Designing a minibinder against a Selenomonas sigma-70 family sigma factor

An arginine stands out in the middle of this site, a positive charge on a helical surface otherwise rich in leucines, isoleucines and acidic side chains. It belongs to the target, a sigma-70 family RNA polymerase sigma factor from Selenomonas.

The target sequence is: MNAKEFFQRNYYLEQRVNSRLRRLSDLRQLAGRVTSSLGREPVSGSADVHKLDGTIAKIVDMEREINEEIDRLVDAKRESMAVIRQVEHPDQQLVLELRYLDFKSWPAIAEEMGLSPRWVQTLHERALAAVENIFSQKA

The starting binder, 65 residues forming two helices joined by a loop, is: MSEEEKKEEIEIILILLEIERETLSKIAKKLKKSGSISPSLLQHLKKLIPSVESAIKKYKKIIKK

Predicted starting complex, target first:
């Protein structure tokens, strides 16, 4: 796994958590509709008794999965920080932190560092190369 | 469905909603401790936790009736 792939998993893990949180919101809206029907309509048979608790149980299961995904995200960020701390150049460290731990856009990074966007991209390329050297020295 | 069966179902929903609230609280604590999780994740939770608490209040009122 190269340096960019190593850091990019933080972004993918966070996007998966965001996607699941959005789906959770949809399920909760559905659960609200089912609960309303319990208060208004006669329900024939015991099969309908489980309709709402089945929906809420899916919500709980999804939240458990989200909790586990967040553990993976936290671990991935911790591993990334440990690698970033091995990069000797302070500006290269900072670019990696702002990009891959804080998920800032390139314009926001340039503004925060007081550098041109082109120079930020050069620092980023050098930072990834420094990480690749660190990976090749790992034995 | 009898009134007693409806009440029992709502009690099950309340148990599940309390579990949900606790799980979301644990998630929020992890995100605050990590310090490196993006603000967008925290904002999503800030909307979700009050929604669950509002649902708990709603269903507790339904049980009292």

All structures and effects on binding here are computed predictions, not measurements.

At the start, that arginine, target Arg28, forms a salt bridge with binder Glu20. The binder's first helix runs along the target from Val49 to Asp71, and its second from Glu14 to Thr35. Each mutant is made from, and compared with, the best design so far, which I call the working design.

Isoleucine 12 to methionine with serine 51 to threonine is predicted to reduce affinity. The original residues, one on each helix, only graze target Asp53 and Arg28, respectively. The mutant has no reliable modelled position, and such light contacts do not explain the loss.

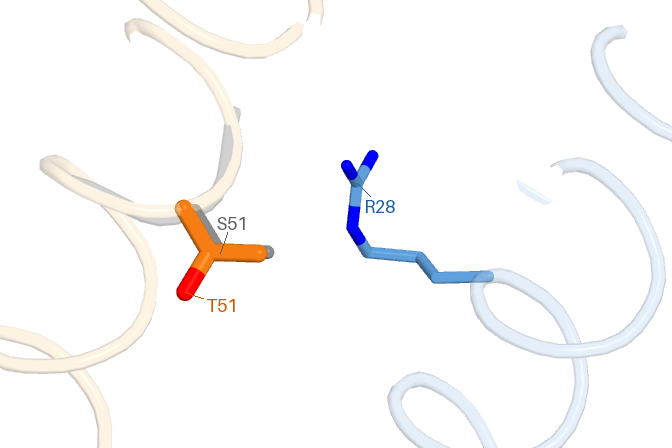
Serine 51 to threonine on the earlier pose near target Arg28, with the old side chain gray, the new one orange and target residues blue. Only one of the repeated predictions is pictured each time, with dashes for its possible hydrogen bonds; the text follows the consensus of the predictions, so the two can differ.

The mutant with valine 52 to glutamate and tyrosine 59 to histidine is expected to lose affinity. On the second helix, Val52 brushes target Arg28, while Tyr59 lies against target Thr35 and hydrogen-bonds to it. No convincing complex emerges. Histidine may be too short to reach the threonine, but either substitution could be responsible.

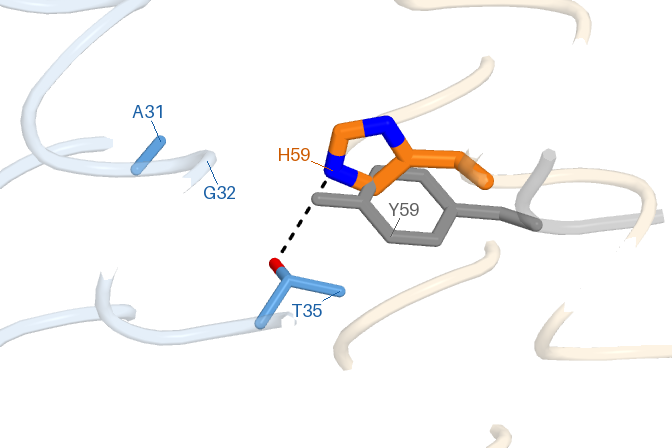
Tyrosine 59 to histidine, with target Ala31, Gly32 and Thr35.

Glutamate 9 to aspartate with isoleucine 19 to leucine likely ties on predicted binding. In the first helix, Asp9 keeps the contact with target Val49 and no longer crowds the like charge of target Asp53, while Leu19 sits more fully against target Val60. These tidier contacts bring no clear benefit, so the working design stays.

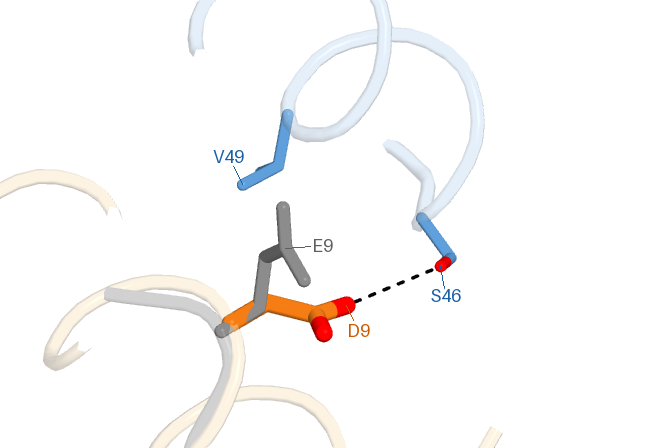
Glutamate 9 to aspartate near target Ser46 and Val49, with the old binder laid onto the new pose.

In silico, histidine 44 to tryptophan should leave affinity about the same. This second-helix position keeps target Leu21 and trades target Arg22 for Leu24. Binder Leu48 meanwhile loses that same leucine, so the larger ring may simply take over a neighbor's packing.

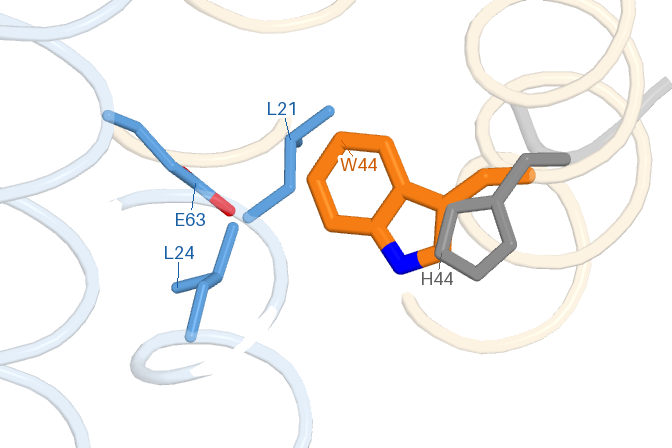
Histidine 44 to tryptophan near target Leu21, Leu24 and Glu63, with the old binder laid onto the new pose.

Lysine 30 to glutamine with serine 38 to arginine is modelled as affinity-reducing. Lys30, late in the first helix, forms a salt bridge with target Asp71 and a hydrogen bond with target Asn67. Ser38, in the loop, hydrogen-bonds to target Glu14. The mutant cannot be placed reliably, and disturbing either polar anchor could be why.

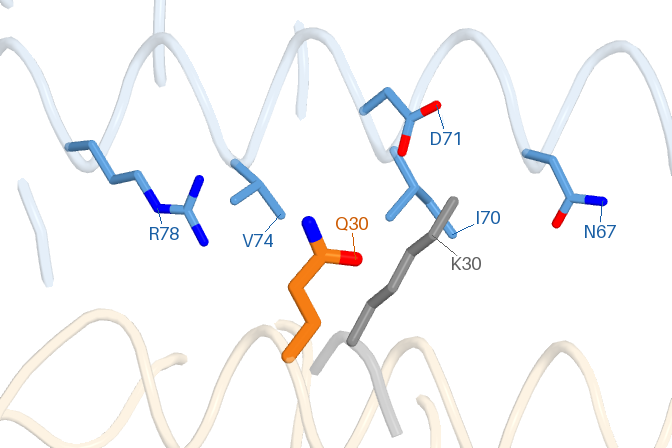
Lysine 30 to glutamine, with target Asn67, Ile70 and Asp71.

The mutant with isoleucine 27 to tryptophan and histidine 44 to glutamine is predicted to gain a great deal of affinity. Ile27, on the first helix, touches target Ile66, Asn67 and Ile70. Tryptophan keeps these, reaches target Leu21 and Glu63, and hydrogen-bonds to the asparagine, as suits a broad ring with its own NH donor. Gln44 has the same partners as the histidine, so the contacts point toward Trp27, although it is not tested alone. Both substitutions enter the working design.

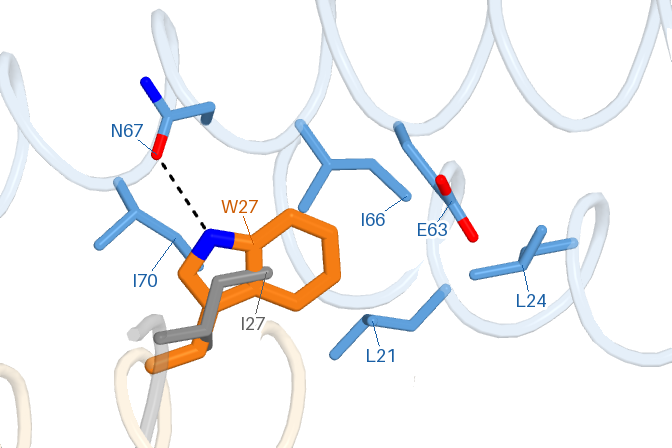
Isoleucine 27 to tryptophan, with target Leu21, Glu63, Ile66, Asn67 and Ile70.

Against this new working design, isoleucine 13 to methionine is a predicted tie. The first-helix side chain keeps target Leu52 and exchanges target Ile56 for Asp53, apparently an even trade, and it is not kept.

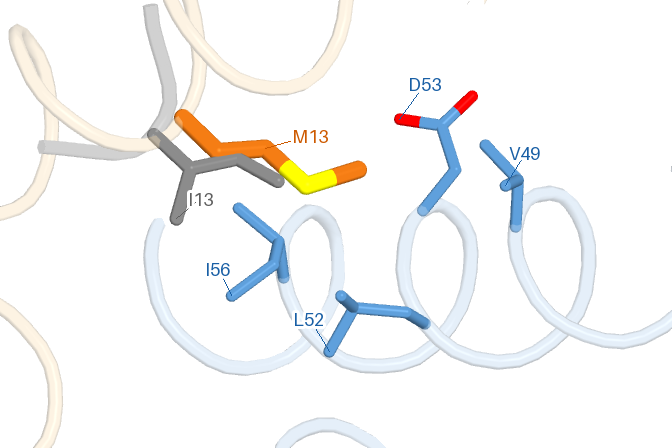
Isoleucine 13 to methionine, with target Leu52, Asp53 and Ile56.

In silico, glutamate 20 to serine with tyrosine 59 to phenylalanine should lower affinity sharply. Ser20 hydrogen-bonds to target Arg28 and Glu63 but gives up the salt bridge. Phe59 adds packing with target Leu38 but lacks the hydroxyl that bonds to target Thr35. Either missing interaction could matter.

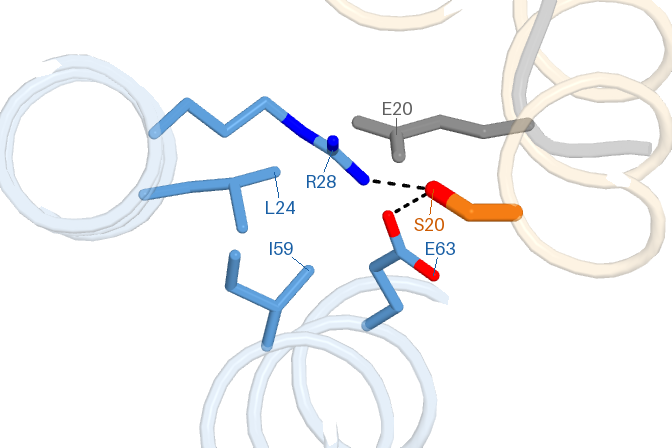
Glutamate 20 to serine, with target Arg28 and Glu63.

Leucine 48 to aspartate is computed to enhance affinity. Leu48, on the second helix, rests against target Leu21, Leu24 and Ser25, whereas aspartate only skims target Leu21, Ser25 and Arg28. Elsewhere, binder Leu17, Ser36 and Ser38 pick up target Arg28, Asp102 and Phe103, respectively. Perhaps the smaller side chain lets the binder settle differently, with its negative charge welcome near the arginine. Asp48 is carried forward.

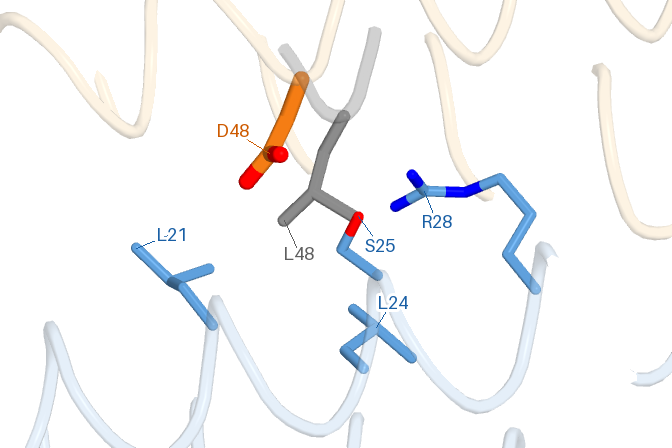
Leucine 48 to aspartate, with target Leu21, Leu24, Ser25 and Arg28.

The mutant with leucine 17 to isoleucine and glutamate 20 to methionine is expected to lose much of its affinity. Both original first-helix residues contact target Arg28, and methionine cannot replace the glutamate's charge. That is a plausible cause, though there is no trustworthy complex to inspect.

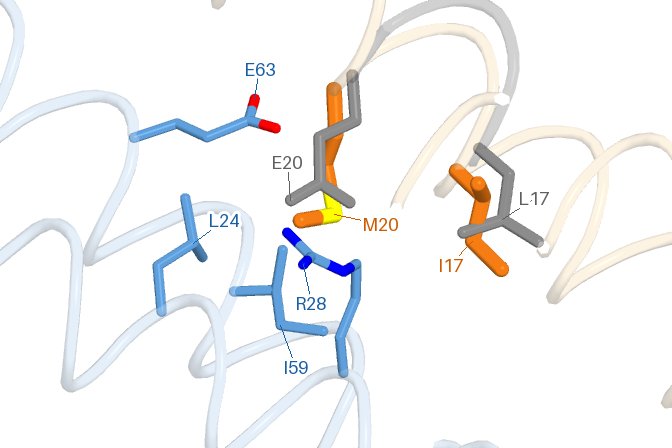
Glutamate 20 to methionine and leucine 17 to isoleucine, with target Leu24, Arg28 and Glu63.

Leucine 41 to glutamate with isoleucine 62 to glutamate likely loses heavily on predicted binding. Leu41, early in the second helix, nestles against target Glu14, Val17 and Asn18, while Ile62 has no consistent partner. The mutant's placement is uncertain. I suspect the cost of putting an acid into a packed spot beside target Glu14, but the two substitutions are not separated.

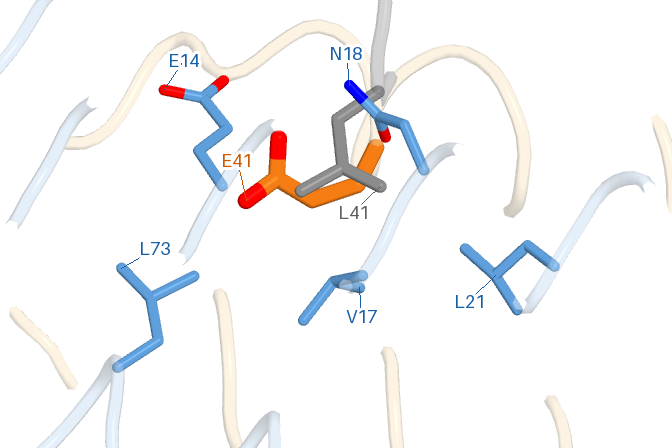
Leucine 41 to glutamate, with target Glu14, Val17 and Asn18.

In silico, glutamate 20 to leucine alone should lower affinity greatly. It removes both the salt bridge to target Arg28 and the like-charge pairing with target Glu63, and no dependable binding mode remains. Serine, methionine and leucine here all appear in mutants with large predicted losses, which suggests that the bridge outweighs the repulsion.

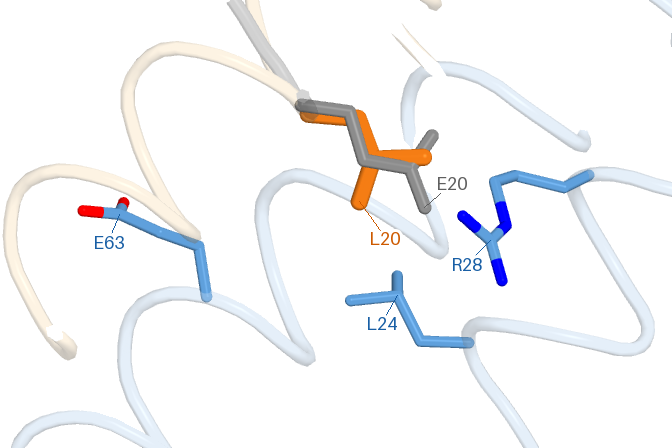
Glutamate 20 to leucine, with target Leu24, Arg28 and Glu63.

Serine 38 to threonine is predicted to be affinity-neutral. Threonine preserves the loop's backbone and side-chain hydrogen bonds to target Glu14 and its contact with target Phe103. Extra packing, including against target Tyr11, seems to add little, so serine stays.

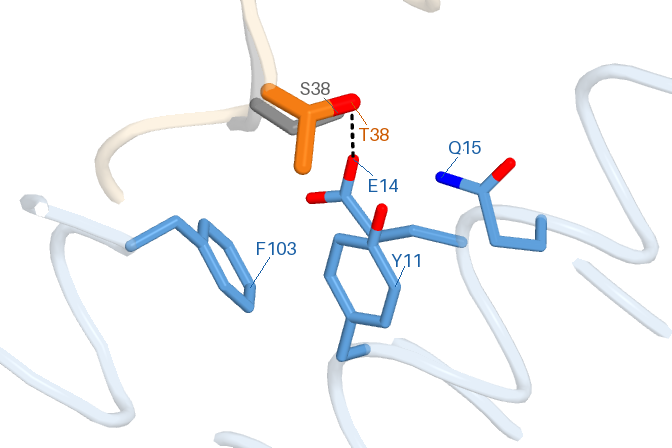
Serine 38 to threonine, with target Tyr11, Glu14 and Phe103.

The mutant with leucine 17 to glutamine and lysine 30 to aspartate is expected to lose affinity. Gln17 still lies against target Arg28, but Asp30 loses the salt bridge to target Asp71 and hardly reaches target Val74. The charge reversal looks the likelier cause, in keeping with the earlier mutant lacking this lysine.

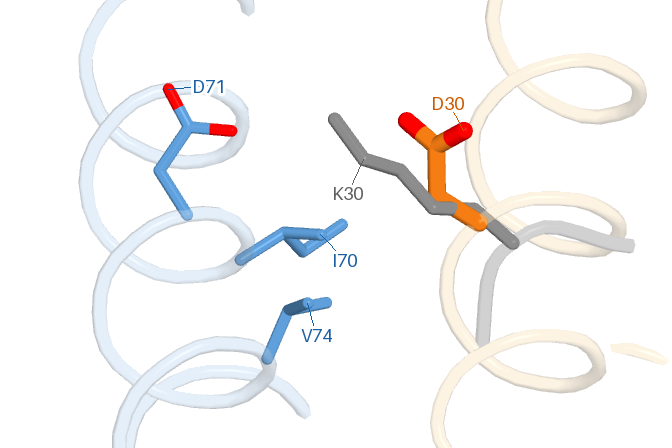
Lysine 30 to aspartate, with target Ile70, Asp71 and Val74.

Lysine 6 to tyrosine with glutamate 9 to phenylalanine likely wins on predicted binding. Early in the first helix, Lys6 only brushes target Leu38, and Glu9 sits near the like charge of target Asp53. Tyr6 now covers target Thr35, Leu38 and Gly39 and hydrogen-bonds to the threonine's backbone, while Phe9 meets target Val49. Binder Met1 also gains a backbone hydrogen bond with target Pro42. Added packing and reduced repulsion may both contribute, and both substitutions join the working design.

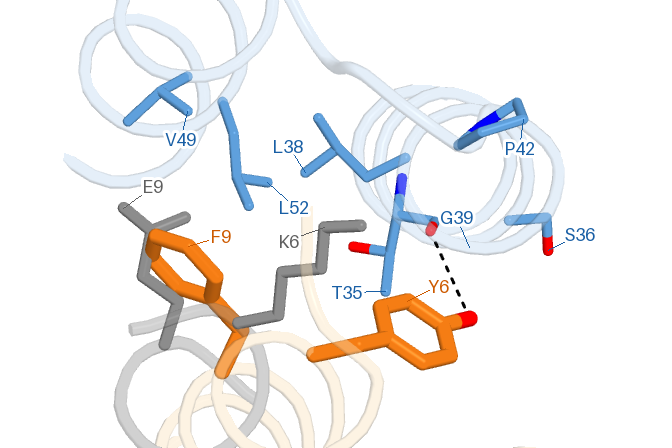
Lysine 6 to tyrosine and glutamate 9 to phenylalanine, with target Thr35, Leu38, Gly39 and Val49.

In silico, leucine 16 to phenylalanine should not appreciably alter affinity. This first-helix ring keeps target Ile56 and adds target Ile59, but binder Ile13 and Leu17 lose their contacts with target Leu52 and Arg28. Gains and losses may cancel, and leucine stays.

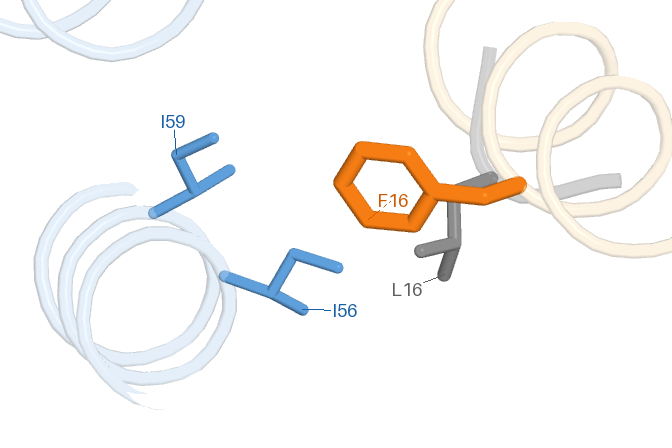
Leucine 16 to phenylalanine, with target Ile56 and Ile59.

Serine 40 to glycine with tyrosine 59 to asparagine is also modelled as affinity-neutral. Position 40, at the start of the second helix, only grazes target Asn18 either way, and Asn59 loses the packing against target Thr35. Tyr59 thus appears dispensable at this stage, possibly because binder Tyr6 now covers that threonine. Neither substitution is kept.

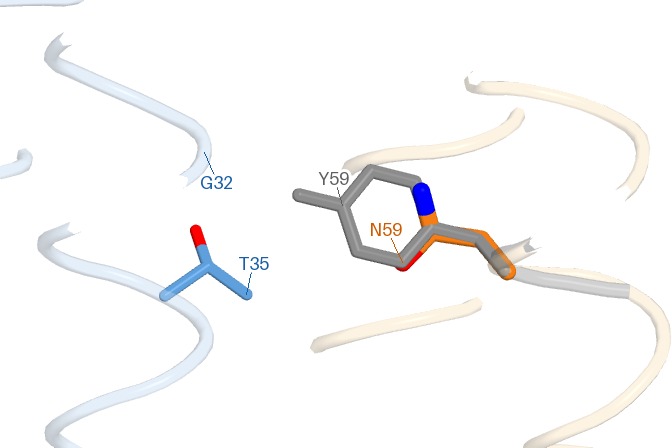
Tyrosine 59 to asparagine, with target Gly32 and Thr35.

The mutant combining leucine 16 to phenylalanine and serine 38 to threonine is predicted to lose affinity by a wide margin. Phe16 again reaches target Ile56 and Ile59, and Thr38 still bonds to target Glu14. Some packing disappears, including binder Tyr6 against target Thr35, but the contacts do not explain so large a drop. Each substitution looks neutral alone, the threonine in an earlier working design, so combinations need their own check.

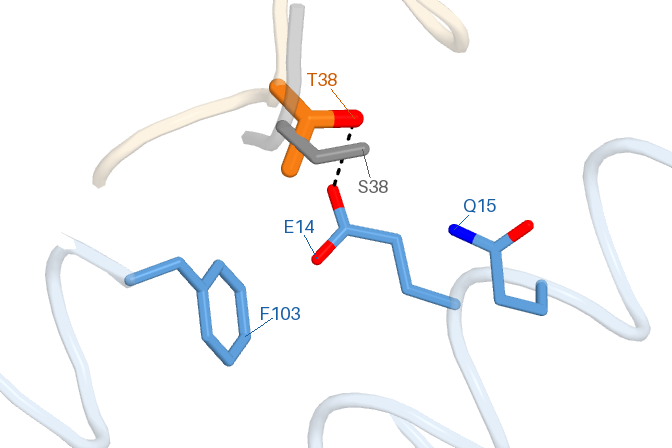
Serine 38 to threonine, with target Glu14, Gln15 and Phe103.

The best design overall carries lysine 6 to tyrosine, glutamate 9 to phenylalanine, isoleucine 27 to tryptophan, histidine 44 to glutamine and leucine 48 to aspartate. It is predicted to bind far better than the start, with a confidently modelled interface.

Its sequence is: MSEEEYKEFIEIILILLEIERETLSKWAKKLKKSGSISPSLLQQLKKDIPSVESAIKKYKKIIKK

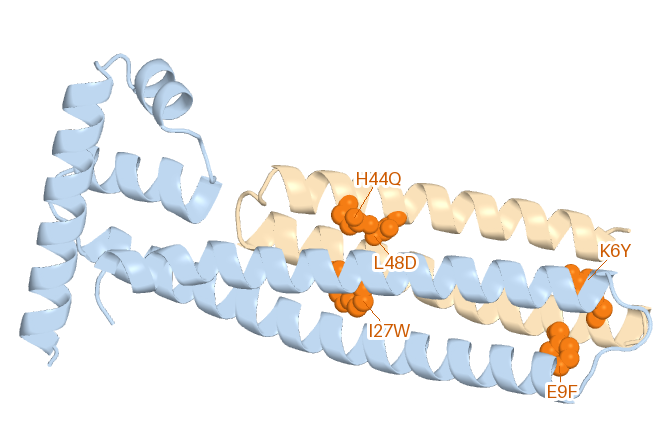
The whole final complex, with the target pale blue, the binder pale orange and side chains that differ from the start as orange spheres.

For this target, the predictions favor a glutamate at binder position 20 facing target Arg28, and aspartate over leucine at nearby position 48. On the evidence of paired substitutions, they also favor tryptophan at 27 between target Leu21 and Ile70, aromatic residues at 6 and 9 against target Leu38 and Val49, lysine at 30 for target Asp71, and leucine at 41 against target Val17. A small hydroxyl side chain at 38 suits target Glu14. They argue against uncharged residues at 20, probably against acids at 30 and 41, and against combining binder Phe16 with Thr38. Extra bulk alone at 16 or 44 brings no predicted gain.